Substitutions in a nanobody against a Bacteroidota phosphohydrolase

The target was a phosphohydrolase from Bacteroidota, possibly one domain of it: MQTENLHTPRCIRTFTGQYVNVFQPDPETINIQDIAHHLSMQCRFGGALPEHYSVAQHSFHVSEMVDPKHRLAALLHDASEAYLVDVPSPVKKELRDYRHIEDGLMRVIAQKFGFQYPFVPEVHAADQQLLLQEWDCLMLGNWQNWKHTIMFCQPGNAKRWFLKQFESLTK

The starting nanobody, numbered sequentially like the target, was: QVQLQESGGGLVQAGGSLRLSCAASGSDSRLGLVGWYRQAPGKQRELVAVIFDDVGNYADSVKGRFTISRDNAKNTVYLQMDSLRPEDTAVYYCNARFRDSSGEEYWGQGTQVTVSS

This is the structural model for those sequences.
Amino acid sequence: MQTENLHTPRCIRTFTGQYVNVFQPDPETINIQDIAHHLSMQCRFGGALPEHYSVAQHSFHVSEMVDPKHRLAALLHDASEAYLVDVPSPVKKELRDYRHIEDGLMRVIAQKFGFQYPFVPEVHAADQQLLLQEWDCLMLGNWQNWKHTIMFCQPGNAKRWFLKQFESLTK
Amino acid sequence: QVQLQESGGGLVQAGGSLRLSCAASGSDSRLGLVGWYRQAPGKQRELVAVIFDDVGNYADSVKGRFTISRDNAKNTVYLQMDSLRPEDTAVYYCNARFRDSSGEEYWGQGTQVTVSS
């Protein structure tokens, strides 16, 4: 029986009220509503873009860039960030323990939702292609080169698109 | 052999309304992500509205005046345009991806909307 406690050891309290131990994740505490909500509230590039551009929006776009058989993996490729928050690559490369925790959490998520991890090359390629477009168009302001739909989707709509995509892929 | 056909364009007075339709044919595939774009002479093509499932997103310039919707039984997407202004004058294009595609986009040929003052 879980009592509400700010200092619950080794756990993060989620949007739906789950206490998730990110060091030894229990799949029963992981759910798609928390993932979609948390990712929609987190901005790419640490918030450095001129408007709200969420990890949820990013994940939706990556999922639209791959073969349908890889779409679930692409949609959830950053799902661990719902709990661990994205750390910029230059810093993450120096944080071995963070990478180990992230890997372990992602394996539990992949097993729970039924997608391949580690990711196939196609998922990585799509993620890299979108990163280049985000950099050129959203960070550097070359908006005319943006090849996706809306550039800046509000958190609520990004969450809804993410969830609708997930529902379509798991039925 | 997949085709997107826009319809519903025409000439209308400022303050009036039009309903554009984008219908898919030549495939059993359901429409997935569908957007309406417009291009005025001498300007770049711009996104107007986009829908995934039953959730629409809009450009700021049309929010509150335009509504995007879909009819899955007819495999058709609509753009209801109310309170039209002369600056809405453009060729309107439908762009779609199908649920079973891997990112391939299809474009319609465009329908002219002209709003007179």

Every structure and outcome here was computed rather than measured, with effects on binding inferred from models of the complex.

Step 1. We began with Phe52Val + Val55Leu in CDR2, and the variant came out far behind in the prediction. In the starting design, Phe52 lay against the target's helical residues Phe60, Trp161, Lys164 and Gln165, while Val55 touched its Arg160 and Trp161. The variant could not be placed reliably on the target. Losing a broad aromatic ring may have been responsible, but two residues changed together, so we cannot assign the blame.

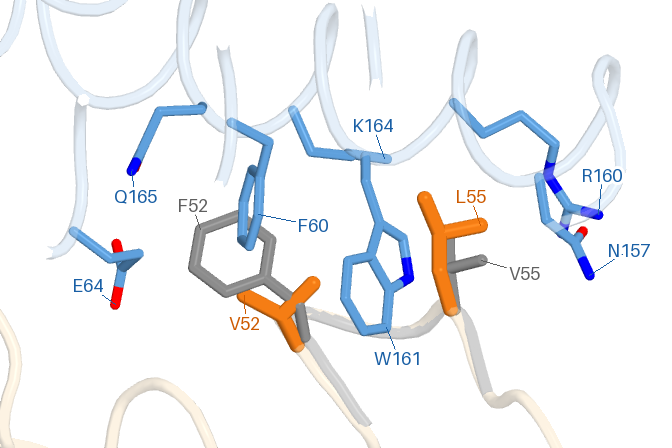
Phe52Val + Val55Leu laid onto the earlier pose near target Phe60, Trp161, Lys164 and Gln165, with old side chains gray, new ones orange and target residues blue. In every panel, a dashed line is a polar contact in that particular model; only those that persist from model to model count as bonds in the text.

Step 2. Leu33Thr, in CDR1, gave a better predicted binder. Leucine had touched the target's Phe60, Thr149 and Trp161. Threonine gave up Phe60, kept the other two and formed a hydrogen bond with the target's Glu64. CDR3 engaged that glutamate too, through Arg97 and a backbone hydrogen bond from Gly103, although the binder's Asn57 lost touch with Trp161. A small hydroxyl-bearing residue probably suited this border between an acid and an aromatic patch. Thr33 entered the running best.

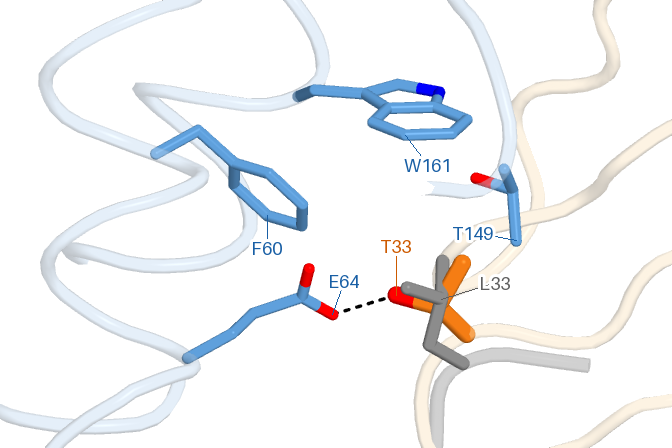
Leu33Thr with target Phe60, Glu64, Thr149 and Trp161.

Step 3. With Arg97Phe, in CDR3, the modelled interface deteriorated sharply. The arginine had made a salt bridge with the target's Glu64 and a hydrogen bond to the backbone of its Lys147. Phenylalanine still reached Glu64 and rested against the target's His148 and Thr149, but a ring can replace neither polar bond. Filling the space was apparently not enough, and Arg97 stayed.

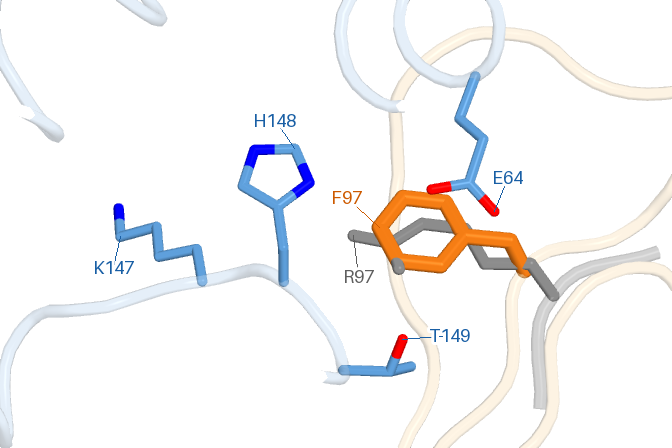
Arg97Phe with target Glu64, Lys147, His148 and Thr149.

Step 4. Leu31Met + Ser102Ala came out ahead in the prediction. Position 31, in CDR1, had no consistent contact with the target as either residue. In CDR3, Ser102 had only grazed the target's Glu64 to Asp67 stretch and Arg71, whereas alanine settled against its Val66. A methyl group beside a valine is reasonable chemistry, but the pairing left the source of the gain open. Both substitutions were carried forward.

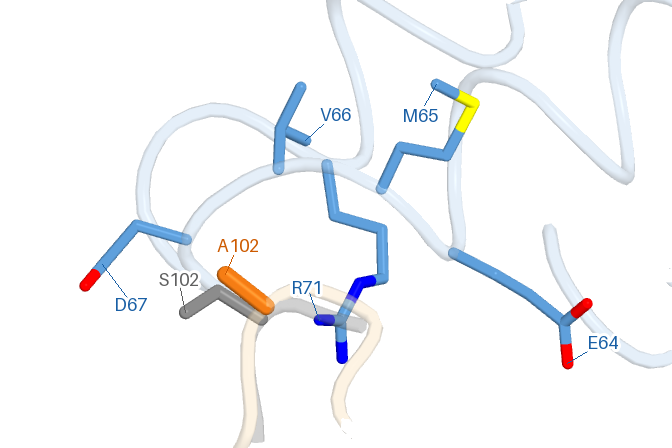
Ser102Ala with target Glu64, Met65, Val66, Asp67 and Arg71.

Step 5. Asp53Gln + Arg99Leu was expected to hurt. In CDR2, glutamine still lay against the target's Lys164 but lacked the charge for the salt bridge that aspartate had made. In CDR3, leucine preserved the backbone hydrogen bond to the target's Arg71 and dropped arginine's hydrogen bond to its Ser168. Either loss could have mattered, and neither substitution was kept.

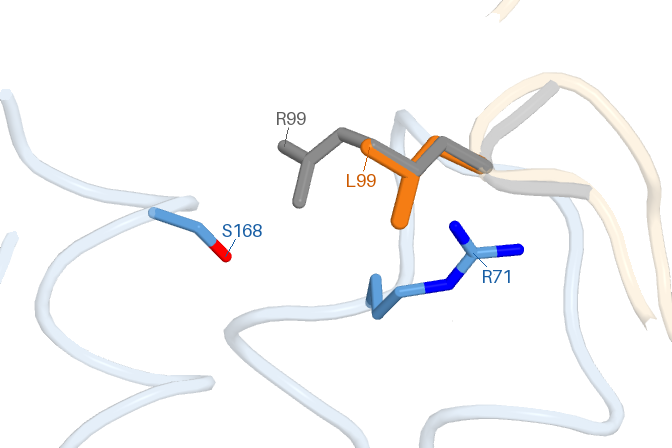
Arg99Leu with target Arg71 and Ser168.

Step 6. The modelled interface improved with Glu105Gln, in CDR3. Glutamate had merely brushed the target's loop residue Lys147, while glutamine formed a hydrogen bond to that residue's backbone. You might expect an acid to be the better neighbour for a lysine. But an amide can donate a hydrogen bond to a backbone carbonyl, which a carboxylate cannot, and that may explain the preference. Gln105 joined the running best.

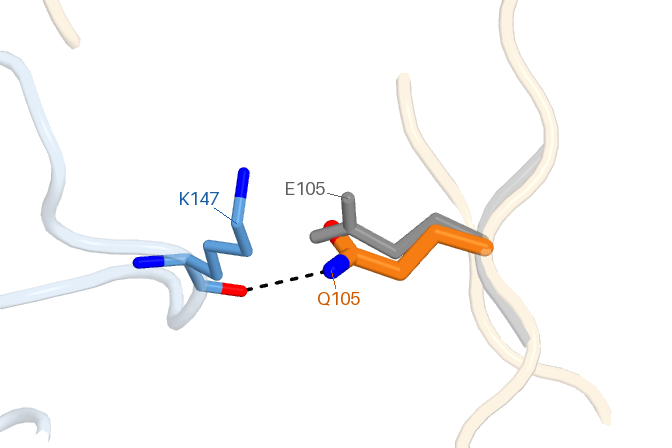
Glu105Gln with target Lys147.

Step 7. Ser101Asn, also in CDR3, left the prediction essentially unchanged. Both residues bonded to the target's Arg71 through their own backbone, so the side chain probably had little to contribute. The running best retained serine.

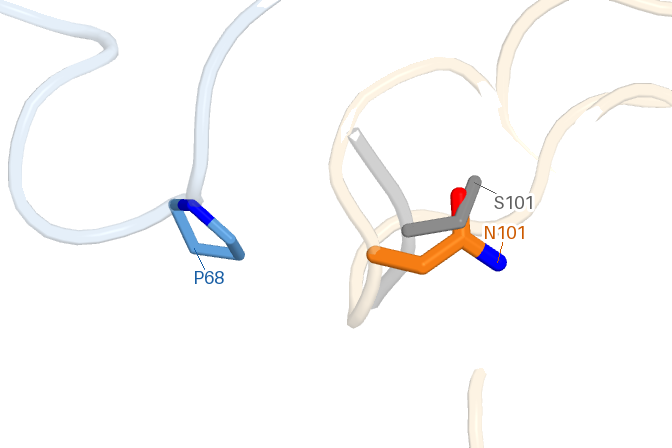
Ser101Asn with target Pro68.

Step 8. Val55Trp made a much poorer predicted binder. Valine had fitted against the target's Arg160, Trp161 and Lys164, with a backbone hydrogen bond to Trp161. Tryptophan reached the target's Asn157 but lost both Lys164 and that bond. The binder's Leu47 and Asn57 also came away from the target's Ile150, and Asn57 fitted less closely against Asn157. Despite a new contact between binder Ala102 and target Asp67, the large ring seems to have unsettled its surroundings. Val55 stayed.

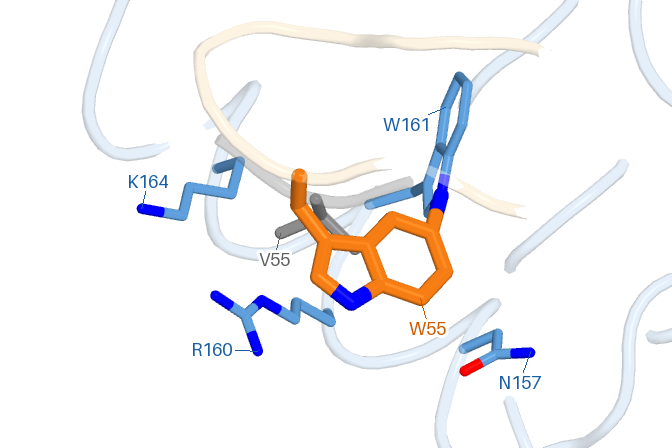
Val55Trp with target Asn157, Arg160, Trp161 and Lys164.

Step 9. For Arg99Ile, the prediction was about level with the running best. In this comparison, arginine and isoleucine each offered just the backbone hydrogen bond to the target's Arg71. Arginine therefore looked dispensable, which casts suspicion on Asp53Gln in step 5, although that substitution was never tested alone. Isoleucine was not adopted.

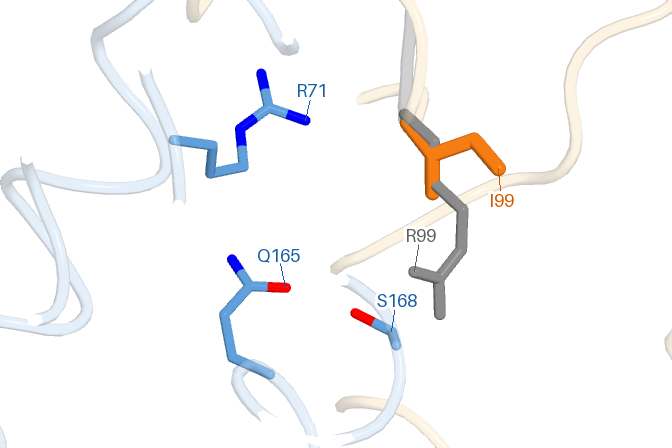
Arg99Ile with target Arg71, Gln165 and Ser168.

Step 10. The reversal Ala102Ser made no appreciable difference to the prediction. Serine gave up alanine's contact with the target's Val66 and returned to skimming that region. So we should be wary of crediting alanine for step 4. Met31 may have contributed indirectly, but the contacts do not show how. Ala102 remained.

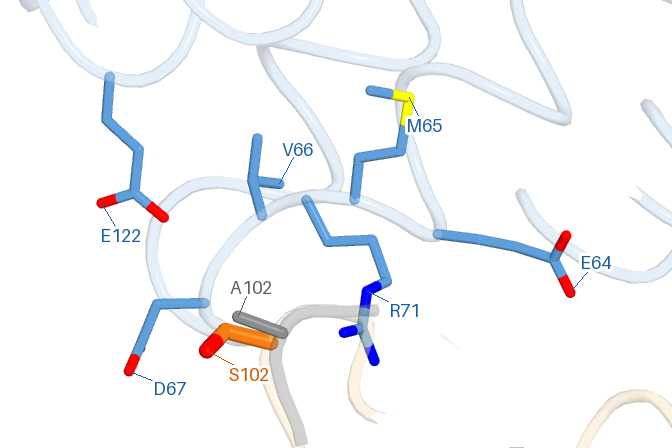
Ala102Ser with target Glu64, Met65, Val66, Asp67, Arg71 and Glu122.

Step 11. Phe52Leu was expected to hurt badly. Where phenylalanine had sat among the target's Phe60, Trp161, Lys164 and Gln165, the leucine variant yielded no dependable binding arrangement at all. This time position 52 had changed alone. Leucine is hydrophobic too, so the site probably needed the size and flat shape of the ring. Phe52 was retained.

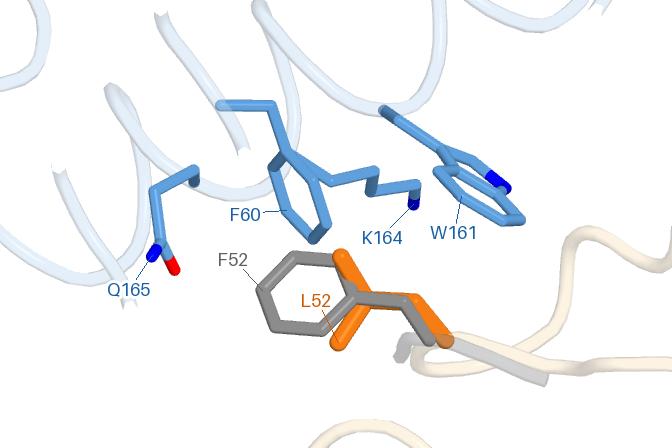
Phe52Leu with target Phe60, Trp161, Lys164 and Gln165.

Step 12. Arg99Met + Ser101Gly was expected to help. Both CDR3 positions kept their backbone hydrogen bonds to the target's Arg71, so the contacts do not explain the gain. Removing a positive charge near that arginine sounds attractive, but isoleucine had done the same without benefit. Methionine's flexibility or glycine's backbone freedom may have let the loop settle. The two entered the running best together.

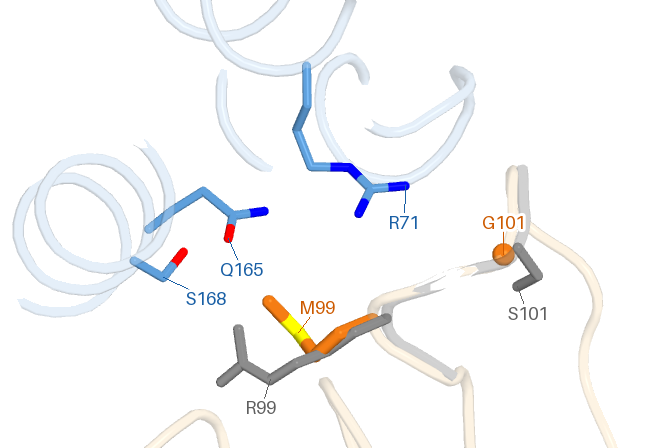
Arg99Met + Ser101Gly with target Arg71, Gln165 and Ser168.

Step 13. Gly56Ile + Ala102Lys came out behind in the prediction. Gly56, in CDR2, had lain just within reach of the target's Asn157, and isoleucine found no lasting partner. Lys102 traded the target's Val66 for its Asp67. The binder's Val55 lost its backbone hydrogen bond to target Trp161, while Asn57 gained a bond to that tryptophan and Val50 reached target Ile150. CDR2 seemed to have shifted, though either substitution could have caused the setback. Both were dropped.

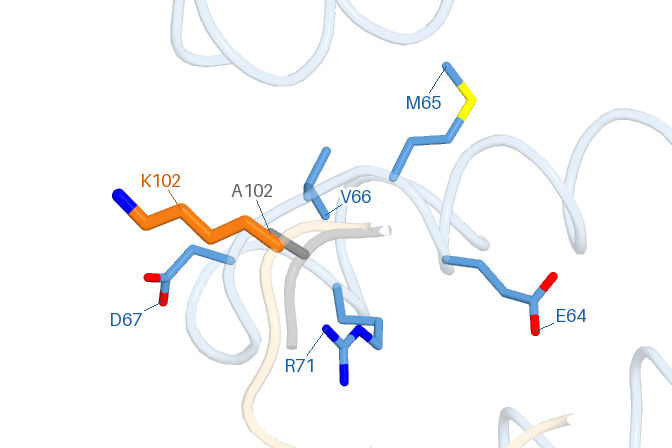
Ala102Lys with target Glu64, Met65, Val66, Asp67 and Arg71.

Step 14. Gly56Arg on its own was a far poorer predicted binder. Arginine also found no stable partner, and the backbone bond from binder Val55 to target Trp161 disappeared again. New contacts from binder Val50 and Ala102 to target Ile150 and Asp67, respectively, did not compensate. Glycine may permit a local backbone shape that larger residues disturb, and it stayed in place.

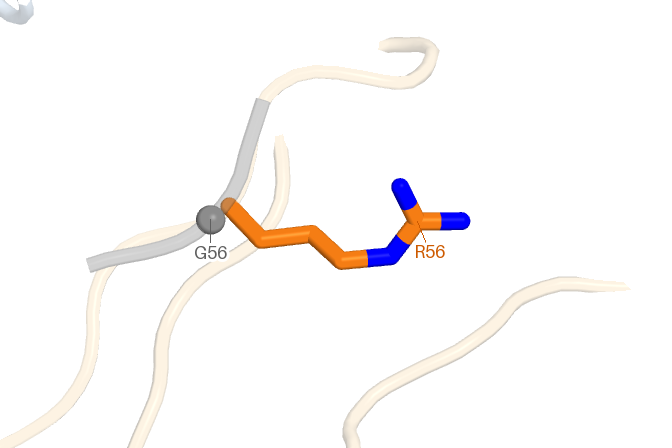
Gly56Arg, with no target residue near enough to be drawn.

Step 15. When Thr33Leu restored the original residue, the modelled interface deteriorated greatly. Leucine regained the target's Phe60 but lost the hydrogen bond to its Glu64. The binder's Arg97 also lost close contact with Glu64 and a hydrogen bond to target His148, while Val55 exchanged target Lys164 for Asn157. This supported step 2 and suggested that threonine helped organize the polar contacts around it. Thr33 was kept.

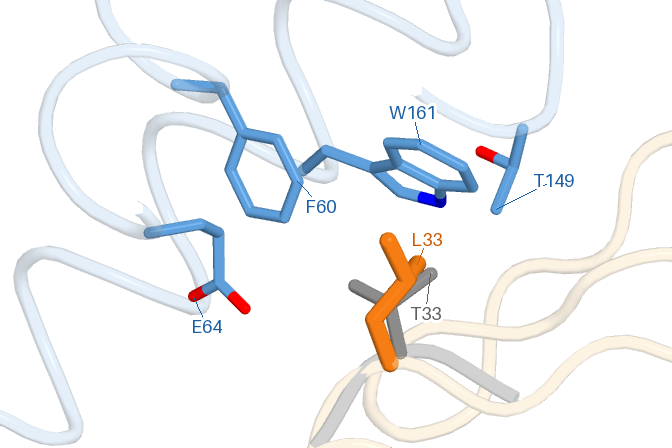
Thr33Leu with target Phe60, Glu64, Thr149 and Trp161.

Step 16. Val50Leu, in CDR2, fell far behind in the prediction. Valine had touched both Thr149 and Trp161 of the target. Leucine kept only Trp161, and the binder's Thr33 lost its own contact with that ring. Even one extra carbon, with different branching, seemed to spoil a close fit, so Val50 stayed.

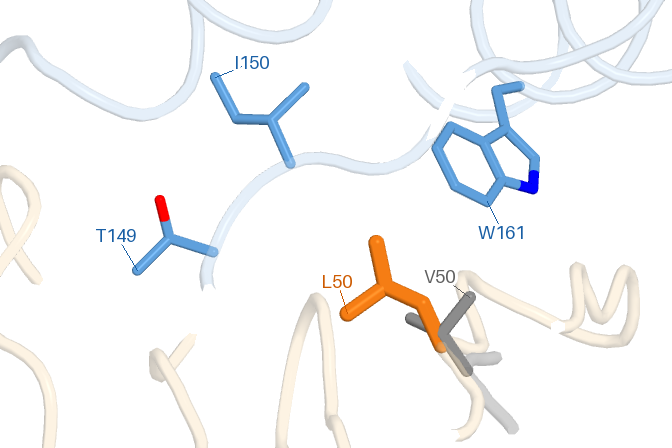
Val50Leu with target Thr149, Ile150 and Trp161.

Step 17. Phe52Tyr + Gly56Leu was expected to hurt severely. No trustworthy arrangement emerged, so we cannot say what became of Phe52's contacts around the target's Trp161 or Gly56's light touch on its Asn157. The added hydroxyl may have been hard to accommodate, but replacing Gly56 had already proved costly alone, so tyrosine cannot be judged separately. Neither substitution was kept.

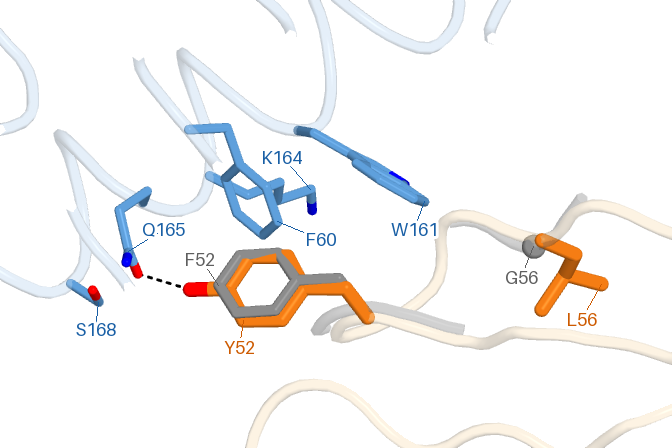
Phe52Tyr + Gly56Leu with target Phe60, Trp161, Lys164, Gln165 and Ser168.

The best design overall was the one from step 12, carrying Leu31Met + Leu33Thr + Arg99Met + Ser101Gly + Ser102Ala + Glu105Gln. It was a far better predicted binder than the start, with a confidently modelled interface.

Its sequence was: QVQLQESGGGLVQAGGSLRLSCAASGSDSRMGTVGWYRQAPGKQRELVAVIFDDVGNYADSVKGRFTISRDNAKNTVYLQMDSLRPEDTAVYYCNARFMDGAGEQYWGQGTQVTVSS

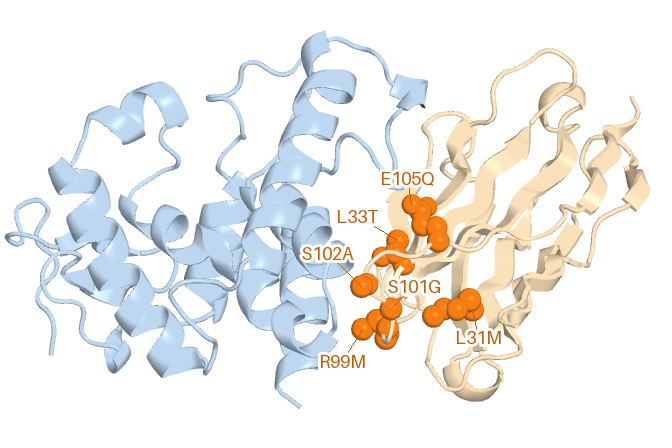
The whole final complex, with the target pale blue, the binder pale orange and side chains that differ from the start as orange spheres.

So what did this target want? Around its Trp161, the predictions favored a close fit from the binder's Phe52 ring and compact Val50 and Val55, with glycine at 56. Framework Leu47 covered the target's Thr149 and Ile150, Asn57 bonded to its Asn157, and Asp53 and Asp54 paired with its Lys164, although none of these four binder residues was varied alone.

Around the target's Glu64 and Lys147, the predictions favored precise polar partners: a small hydroxyl-bearing residue at binder position 33, arginine at 97 and a neutral amide at 105. Binder positions 99, 101 and 103 worked through their backbones, and 99, 101 and 102 tolerated some variation, with Met99 and Gly101 favored as a pair. The changes to avoid, by these predictions, were losing the ring at 52, adding bulk at 50, 55 or 56, and trading the polar bonds at 33 or 97 for hydrophobic contact.